Nanobody changes against Nosema dynein light chain

The surface this nanobody covers on Nosema dynein light chain is a patch of loops, bordered by helix and strand, where aromatic and aliphatic side chains lie among charged ones. Every structure here is a prediction and every effect is computed from one, with nothing measured.

Target sequence: MSDAQSVKEDKKESKEEPKNDEPVIEFDKSKKFPEEIKEEVRKALLPMLSKPSPTTISKNLVSMLNKKFGNGWNVVTGGHFSGSFTYIEGFYTECKVKDLVISIFKIYIPQK

Starting nanobody: EVQLVESGGGLVQAGGSLRLSCVASGIDFNFDYAAWYRQPPGNERDWVATIVYGLTSYADSVKGRFTVSRDNAKNTLYLQMNSLEPEDTATYYCWDERRKIWGQGTLVTVSS

This is the structural model for those sequences.
């Protein structure tokens, strides 16, 4: 008689969720992209979301990505658009935050 | 000139593992921008995994089962394939993004 195996996973803490102060940054799940780079994109985006500017977002993200992950990054930020890009397979993503769509991709660039 | 030669393919039972190698010959080679693709019998060549300076990205079909890595000292790119399924049956090719060259391919057959 030994049937006690309710091993419960610890829940995250039990706290009331703050409301309306936490913007949601959602990456397109159908696009393949390194997870650690998504994390760095989230960190860089958060401070810009109180007064978002597509030009500033694009410039700051490209600067951060090139500095941390090598050259060849491109970012397009705005509303609805369509485009066709050449990129390294597995290094294209899109994320949405508020009314903005942000396309992020890497190409190969020779060092010289 | 640079040549890429894959090896390590063969017949394996479902649930098994294989490690593929892609050896580069030539002067001043590295696998800083490399990928694995596969071509199932009678089908198009599909992307499997990419590695760029140690950052990796994977197709959904191989998530958690395959790992791409490299050994610069041996000019070798690896694909560790675990929990193989019959749907993984294909000819596997390595790809160098810098030079836009393919290897010759190595056949993997996964039996049920």

Numbering runs sequentially along each chain, without an antibody scheme. At the start, the binder's CDR2 does much of the packing: V52 lies on target I88 and F91, and L55 on target E36, I37, F69 and F91. Binder T50 and S57 hydrogen-bond to the target backbone, while framework W47 covers target K32, E89 and G90. CDR1 and CDR3 reach target I88 and Y108. Each mutant is built on and compared with the incumbent, the best design so far.

Y33→W + L55→Y + T56→L ranks far lower than the start, and no reliable pose emerges. In the incumbent, CDR1 residue Y33 rests on target I88, K106 and Y108, while T56 in CDR2 only grazes target P34. All three replacements add bulk. Crowding at the well-packed position 55 is plausible, but cannot be separated from the other changes.

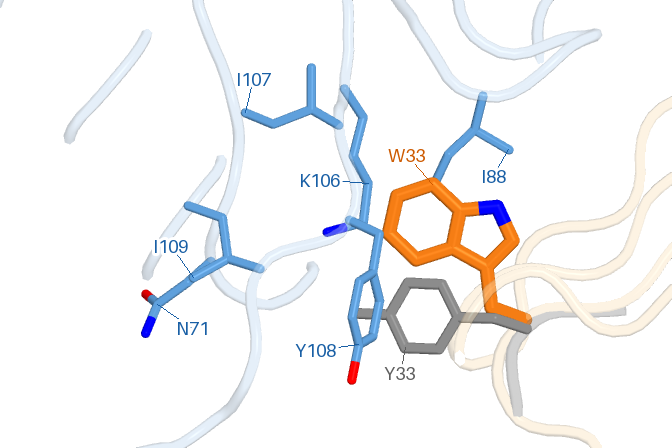
Y33→W is laid onto the earlier pose near target I88, K106 and Y108, with the old side chain gray, the new one orange and target residues blue. Here and below, any dashes link polar atoms that lie close in one sampled model; only those that persist from model to model count as bonds in the text.

With L55→K + Y58→H, predicted affinity is much lower, and the binder cannot be placed with confidence. Y58, in CDR2, only brushes target K32. The likelier cost is at 55, where lysine would bring a charge to the nonpolar faces of target I37, F69 and F91.

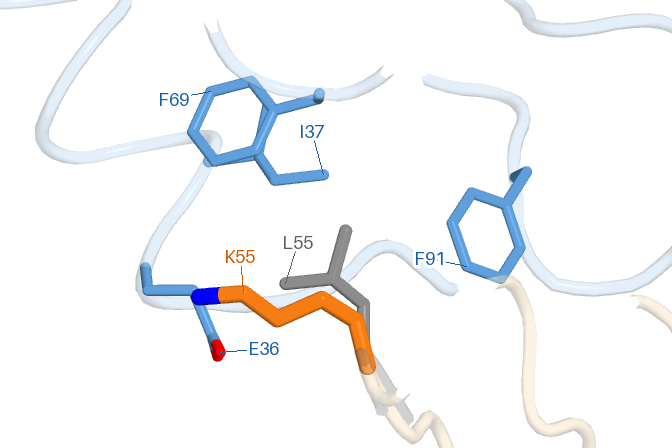
L55→K is overlaid on the earlier pose beside target E36, I37, F69 and F91.

T56→G + R98→K is expected to hurt badly, again leaving no dependable pose. R98 in CDR3 lies against target Y108, and lysine keeps its charge but lacks the flat guanidinium group that suits an aromatic ring. Glycine may also loosen CDR2. The contacts do not settle why such modest changes cost so much.

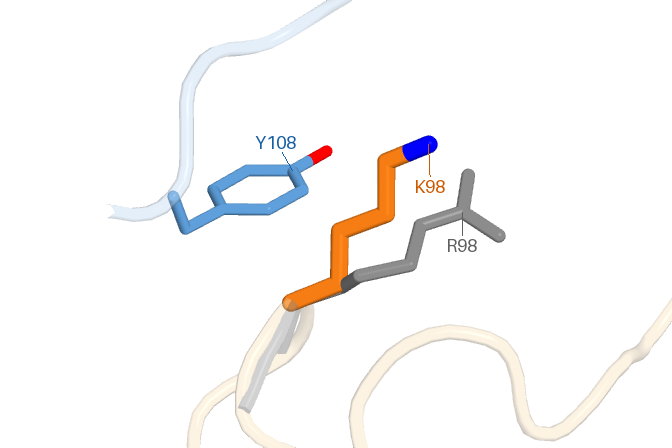
R98→K is superimposed on the earlier pose next to target Y108.

Y53→E + T56→K ranks higher and becomes the incumbent. Both CDR2 positions are peripheral. Y53 skims target Q111 and its replacement skims target G70, while position 56 stays in light contact with target P34. Charged side chains are reasonable at such an edge, but these contacts do not explain the gain.

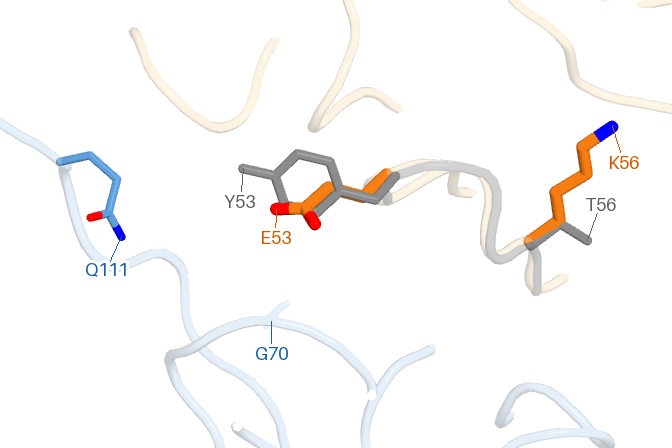
Y53→E + T56→K is shown with target G70 and Q111.

E53→R + K56→T leaves predicted affinity about level, so E53 and K56 stay. R53 only grazes target F69 and G70, T56 still brushes target P34, and binder L55 loses its packing on target F91. This mutant differs from the start only at 53, which suggests that the earlier gain owes more to replacing tyrosine than to a particular charge.

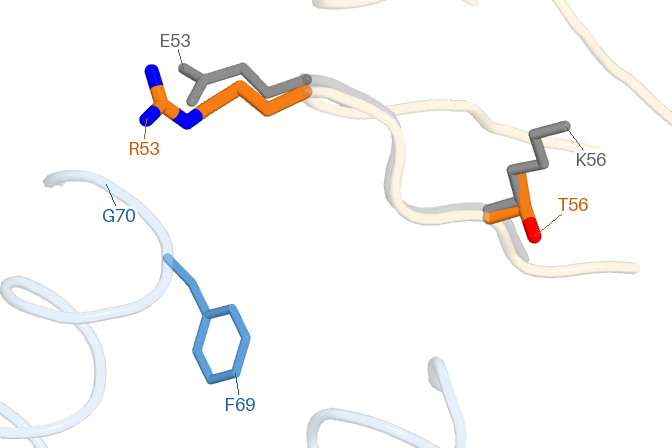
E53→R + K56→T appears near target F69 and G70.

S57→G + Y58→P is computed to be strongly unfavorable, with no trustworthy pose. Binder S57 fits against target P34 and G90 and hydrogen-bonds to the G90 backbone, whereas Y58 hardly reaches target K32. Glycine removes the serine side chain and proline restricts the adjacent backbone, so either could disturb this end of CDR2.

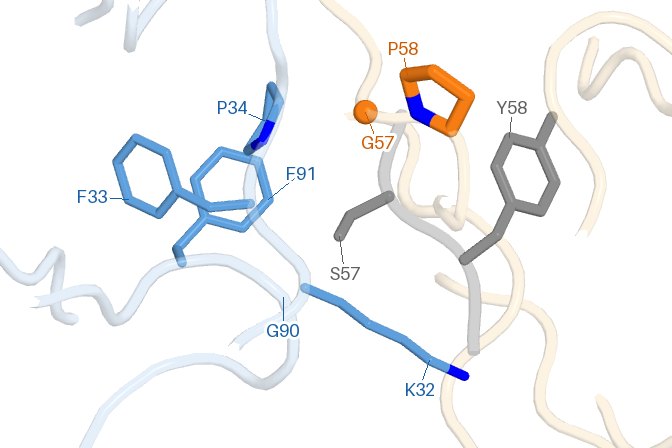
S57→G + Y58→P is drawn with target K32, F33, P34, G90 and F91.

Y33→M + V52→Y + L55→W is predicted to weaken binding greatly. M33 keeps the contacts with target I88 and Y108, and W55 those with target E36, F69 and F91. Y52, however, leaves target F91 and reaches Y108. Binder D32 gains hydrogen bonds to target Y108 and Q111, while binder E97 comes off target I88. The larger CDR2 rings may fit poorly even though they make contacts.

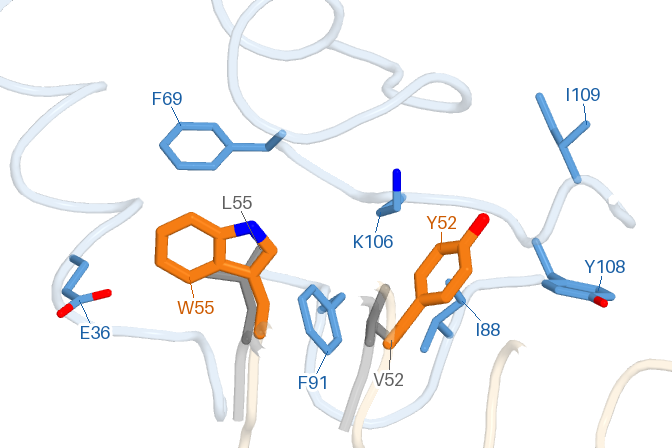
V52→Y + L55→W is shown among target F69, I88, F91, K106 and Y108.

For Y33→W + G54→R + R98→Q, predicted affinity is higher, and all three are carried forward. W33 still packs on target I88 and Y108, and Q98 preserves the packing and hydrogen bond to Y108 that R98 makes in the incumbent. R54 in CDR2 lightly touches target K68, F69 and G70, where glycine has no steady contact.

The pose also shifts. Binder D32 now hydrogen-bonds to target Y108 and binder V52 moves from target K106 to Y108, while binder D60 and E97 lose their packing on target K32 and I88, respectively. Closer engagement of Y108 may be the benefit, though no single change can be credited.

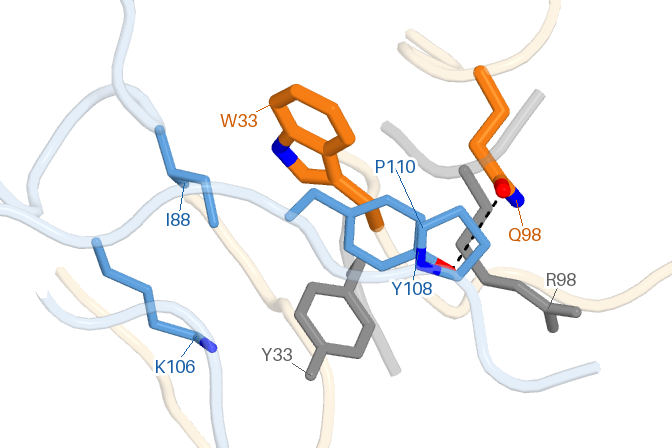
Y33→W and R98→Q are pictured with target I88, K106, Y108 and P110.

D32→F + V52→L + E53→D ranks much lower and yields no convincing pose. In the shifted incumbent, binder E53 forms a salt bridge with target K106, which the shorter aspartate may struggle to reach. Phenylalanine cannot reproduce the hydrogen bond from D32, in CDR1, to target Y108, and leucine may crowd target I88 and F91.

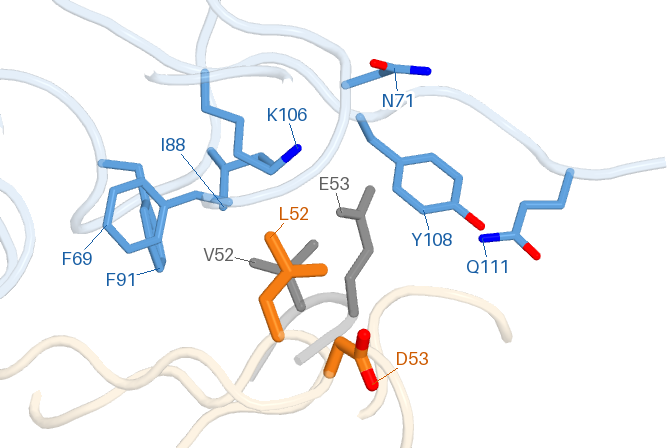
V52→L and E53→D are shown near target I88, F91, K106 and Y108.

D28→I + D32→S + W33→G, all in CDR1, is predicted to strengthen binding and takes over as incumbent. Position 28 has no stable target contact before or after. S32 keeps the hydrogen bond to target Y108 and packs on target Q111, while G33 gives up target I88 and barely meets Y108. Elsewhere, binder V52 returns from target Y108 to K106, E97 settles on Y108, and Q98 gains a hydrogen bond to the target's Q111 backbone. Removing the large ring may let CDR3 approach, although the loss of two negative charges could also matter.

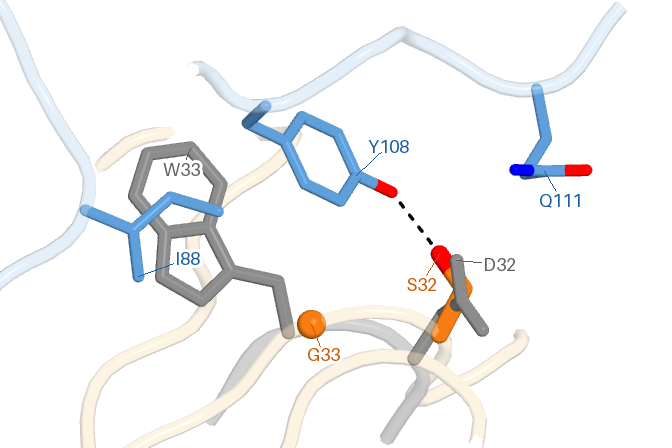
D32→S and W33→G are drawn beside target I88, Y108 and Q111.

G33→F + V52→K + L55→Y is expected to hurt severely, and its pose is unresolved. Binder V52 and L55 both pack on target F91 and K106 in the incumbent. Lysine at 52 would put a positive charge beside K106, and the two new rings may crowd the interface.

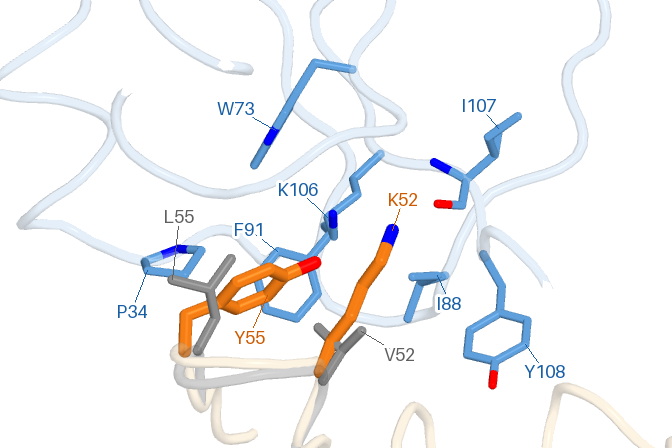
L55→Y and V52→K are laid onto the earlier pose near target I88, F91, K106 and Y108.

Predicted affinity is far lower for E53→K + K56→Y + E97→D, which has no reliable placement. K53 cannot keep the salt bridge to target K106. Arginine was tolerated here earlier, but before that bridge appeared. Aspartate shortens the CDR3 side chain resting on target Y108, and tyrosine adds bulk where K56 only skims target P34 and F91.

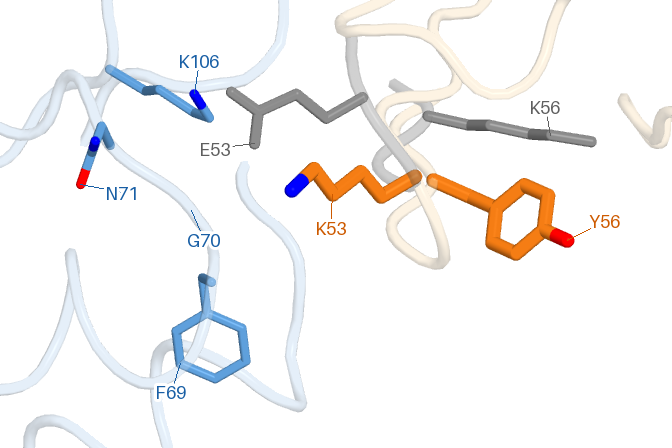
E53→K + K56→Y is shown with target F69, G70, N71 and K106.

S57→L + E97→H also ranks far below the incumbent, without a credible pose. Serine sits against target P34, G90 and F91, where leucine may be too large and offers no side-chain hydrogen bond. Histidine changes both the shape and the charge presented to target Y108, so the cause remains open.

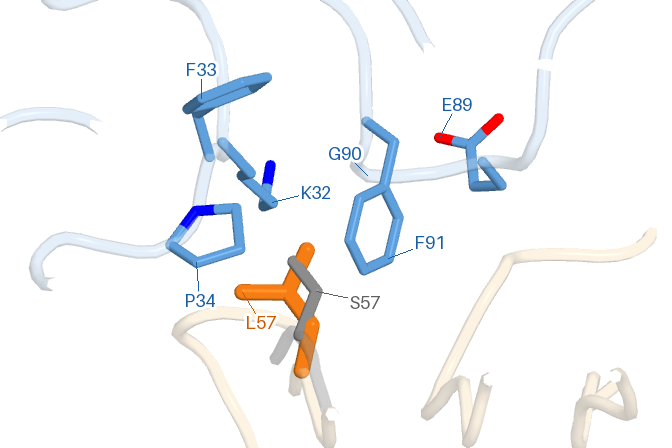
S57→L appears among target P34, E89, G90 and F91.

V52→E + E53→T is computed to be very unfavorable. The salt bridge to target K106 moves from position 53 to 52, T53 merely grazes target Q111, and binder Q98 loses its bond to the Q111 backbone. E52 still lies against target I88 and F91, so the cost of shielding its charge from water may outweigh the new bridge.

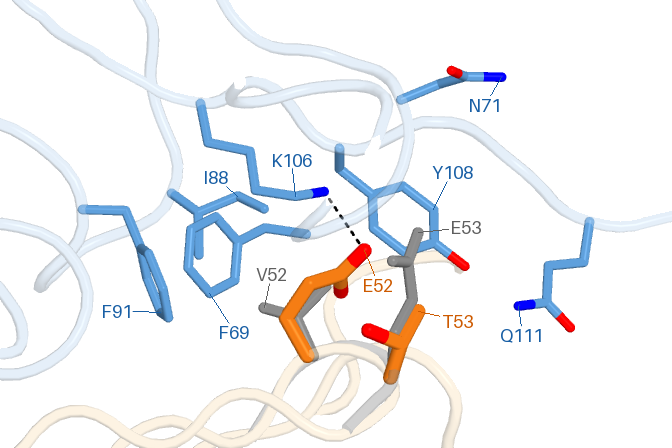
V52→E + E53→T is drawn with target I88, F91, K106 and Q111.

G33→V + S57→E + E97→Q is predicted to weaken binding sharply. V33 packs on target I88 and Y108, and Q97 stays on Y108. E57 spreads onto target K32 and F33, hydrogen-bonding to the backbone of that phenylalanine instead of G90. Meanwhile, binder S32 loses its hydrogen bond to Y108, and binder E53 and L55 both lose target K106. The added packing seems a poor exchange for those interactions.

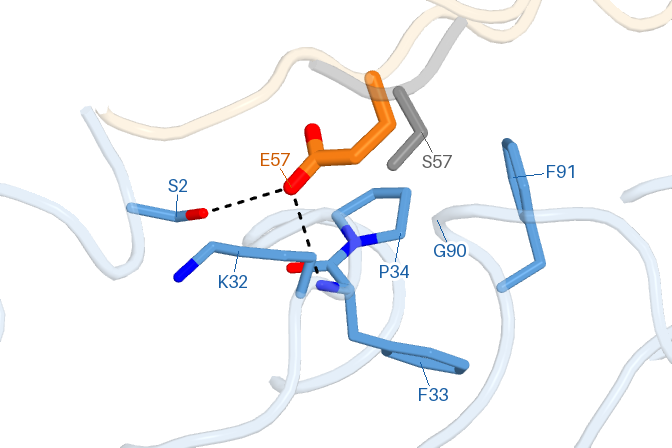
S57→E is shown against target K32, F33, P34, G90 and F91.

With G33→F + Q98→T, the design ranks much lower. The binder's new phenylalanine packs on target I88 and Y108, and binder V52 also reaches Y108, but binder E97 leaves it. T98 hardly touches Y108, giving up glutamine's hydrogen bonds to target Y108 and Q111 and its packing on target P110. Threonine is probably too short, and the ring at 33 may compete with CDR3 for space.

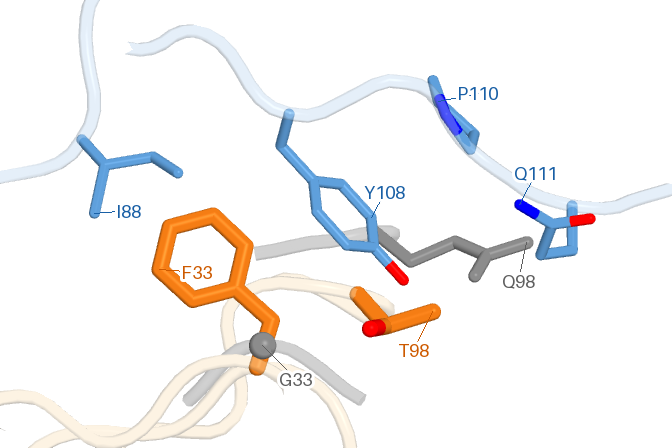
Q98→T and G33→F are pictured near target I88, Y108, P110 and Q111.

S32→L + V52→T + E53→G is expected to hurt substantially. L32 keeps target Q111 but loses the hydrogen bond to Y108. T52, similar in size to valine but more polar, retains only target F91. G53 gives up the salt bridge to target K106, and binder Q98 loses its bond to the Q111 backbone. Each loss could contribute.

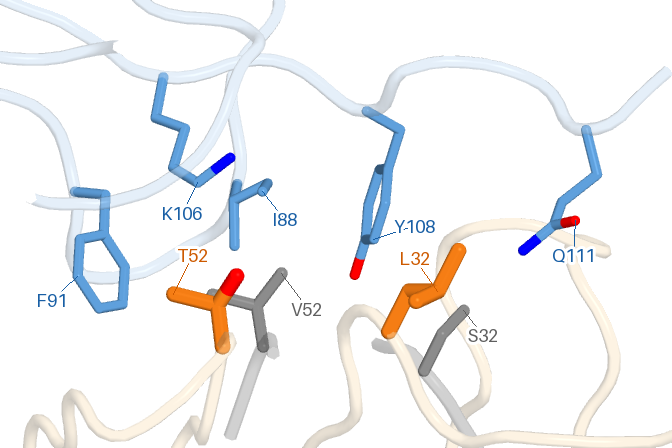
V52→T and S32→L are shown with target I88, F91, K106, Y108 and Q111.

G33→D + V52→N + Q98→P gives a much lower predicted affinity. D33 packs on target Y108, and N52 hydrogen-bonds to target K106 but leaves I88. P98 stays on Y108 without either of glutamine's hydrogen bonds. The bonds from binder S32 to Y108 and from binder E53 to K106 also disappear, and the new polar contact apparently cannot compensate.

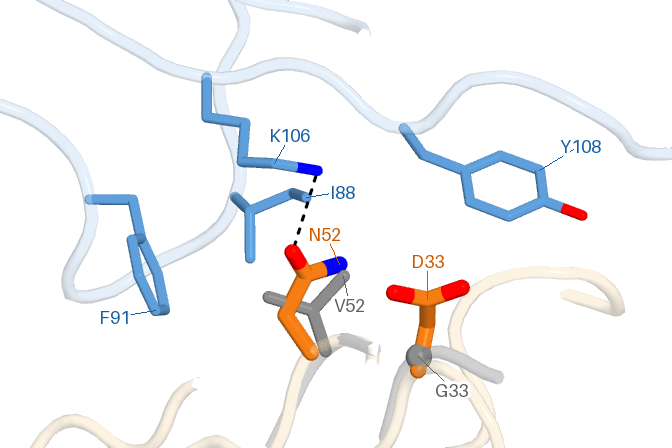
V52→N and G33→D are drawn near target I88, F91, K106 and Y108.

The best design overall is the incumbent carrying D28→I + D32→S + Y33→G + Y53→E + G54→R + T56→K + R98→Q relative to the start. It ranks far higher than the starting nanobody, and its interface is predicted with confidence.

Final nanobody: EVQLVESGGGLVQAGGSLRLSCVASGIIFNFSGAAWYRQPPGNERDWVATIVERLKSYADSVKGRFTVSRDNAKNTLYLQMNSLEPEDTATYYCWDEQRKIWGQGTLVTVSS

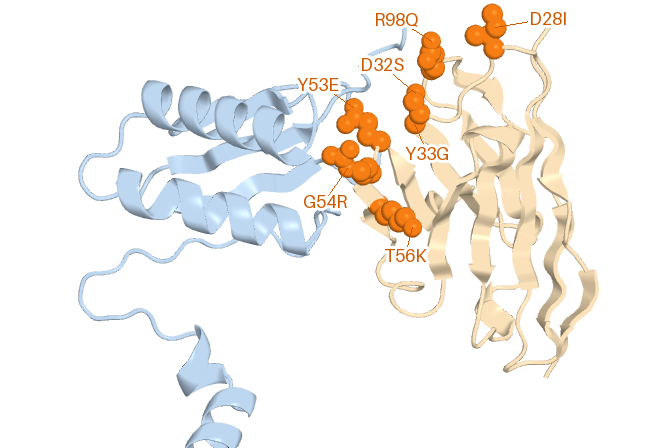
The whole final complex has the target in pale blue, the binder in pale orange and the side chains that differ from the start as orange spheres.

The predictions favor compact aliphatic side chains at the center of this site: binder V52 on target I88, F91 and K106, and binder L55 on target I37, F69, F91 and K106. Small polar residues suit the target's E89–G90 loop, with binder T50 and S57 bonding to its backbone. Binder W47 packs alongside, though neither it nor T50 is varied. At the edge, E53 supplies a salt bridge to target K106.

Around target Y108, the favored arrangement is a hydrogen-bonding serine at binder position 32, glycine at 33, glutamate at 97 and a glutamine at 98 that also reaches target P110 and Q111. The predictions argue against bulky or charged replacements at 52, 55 and 57, polar ones at 52, shortening Q98, and refilling position 33 once CDR3 has settled on Y108. Every mutant combines changes, so these preferences are inferred from groups of changes rather than established one position at a time.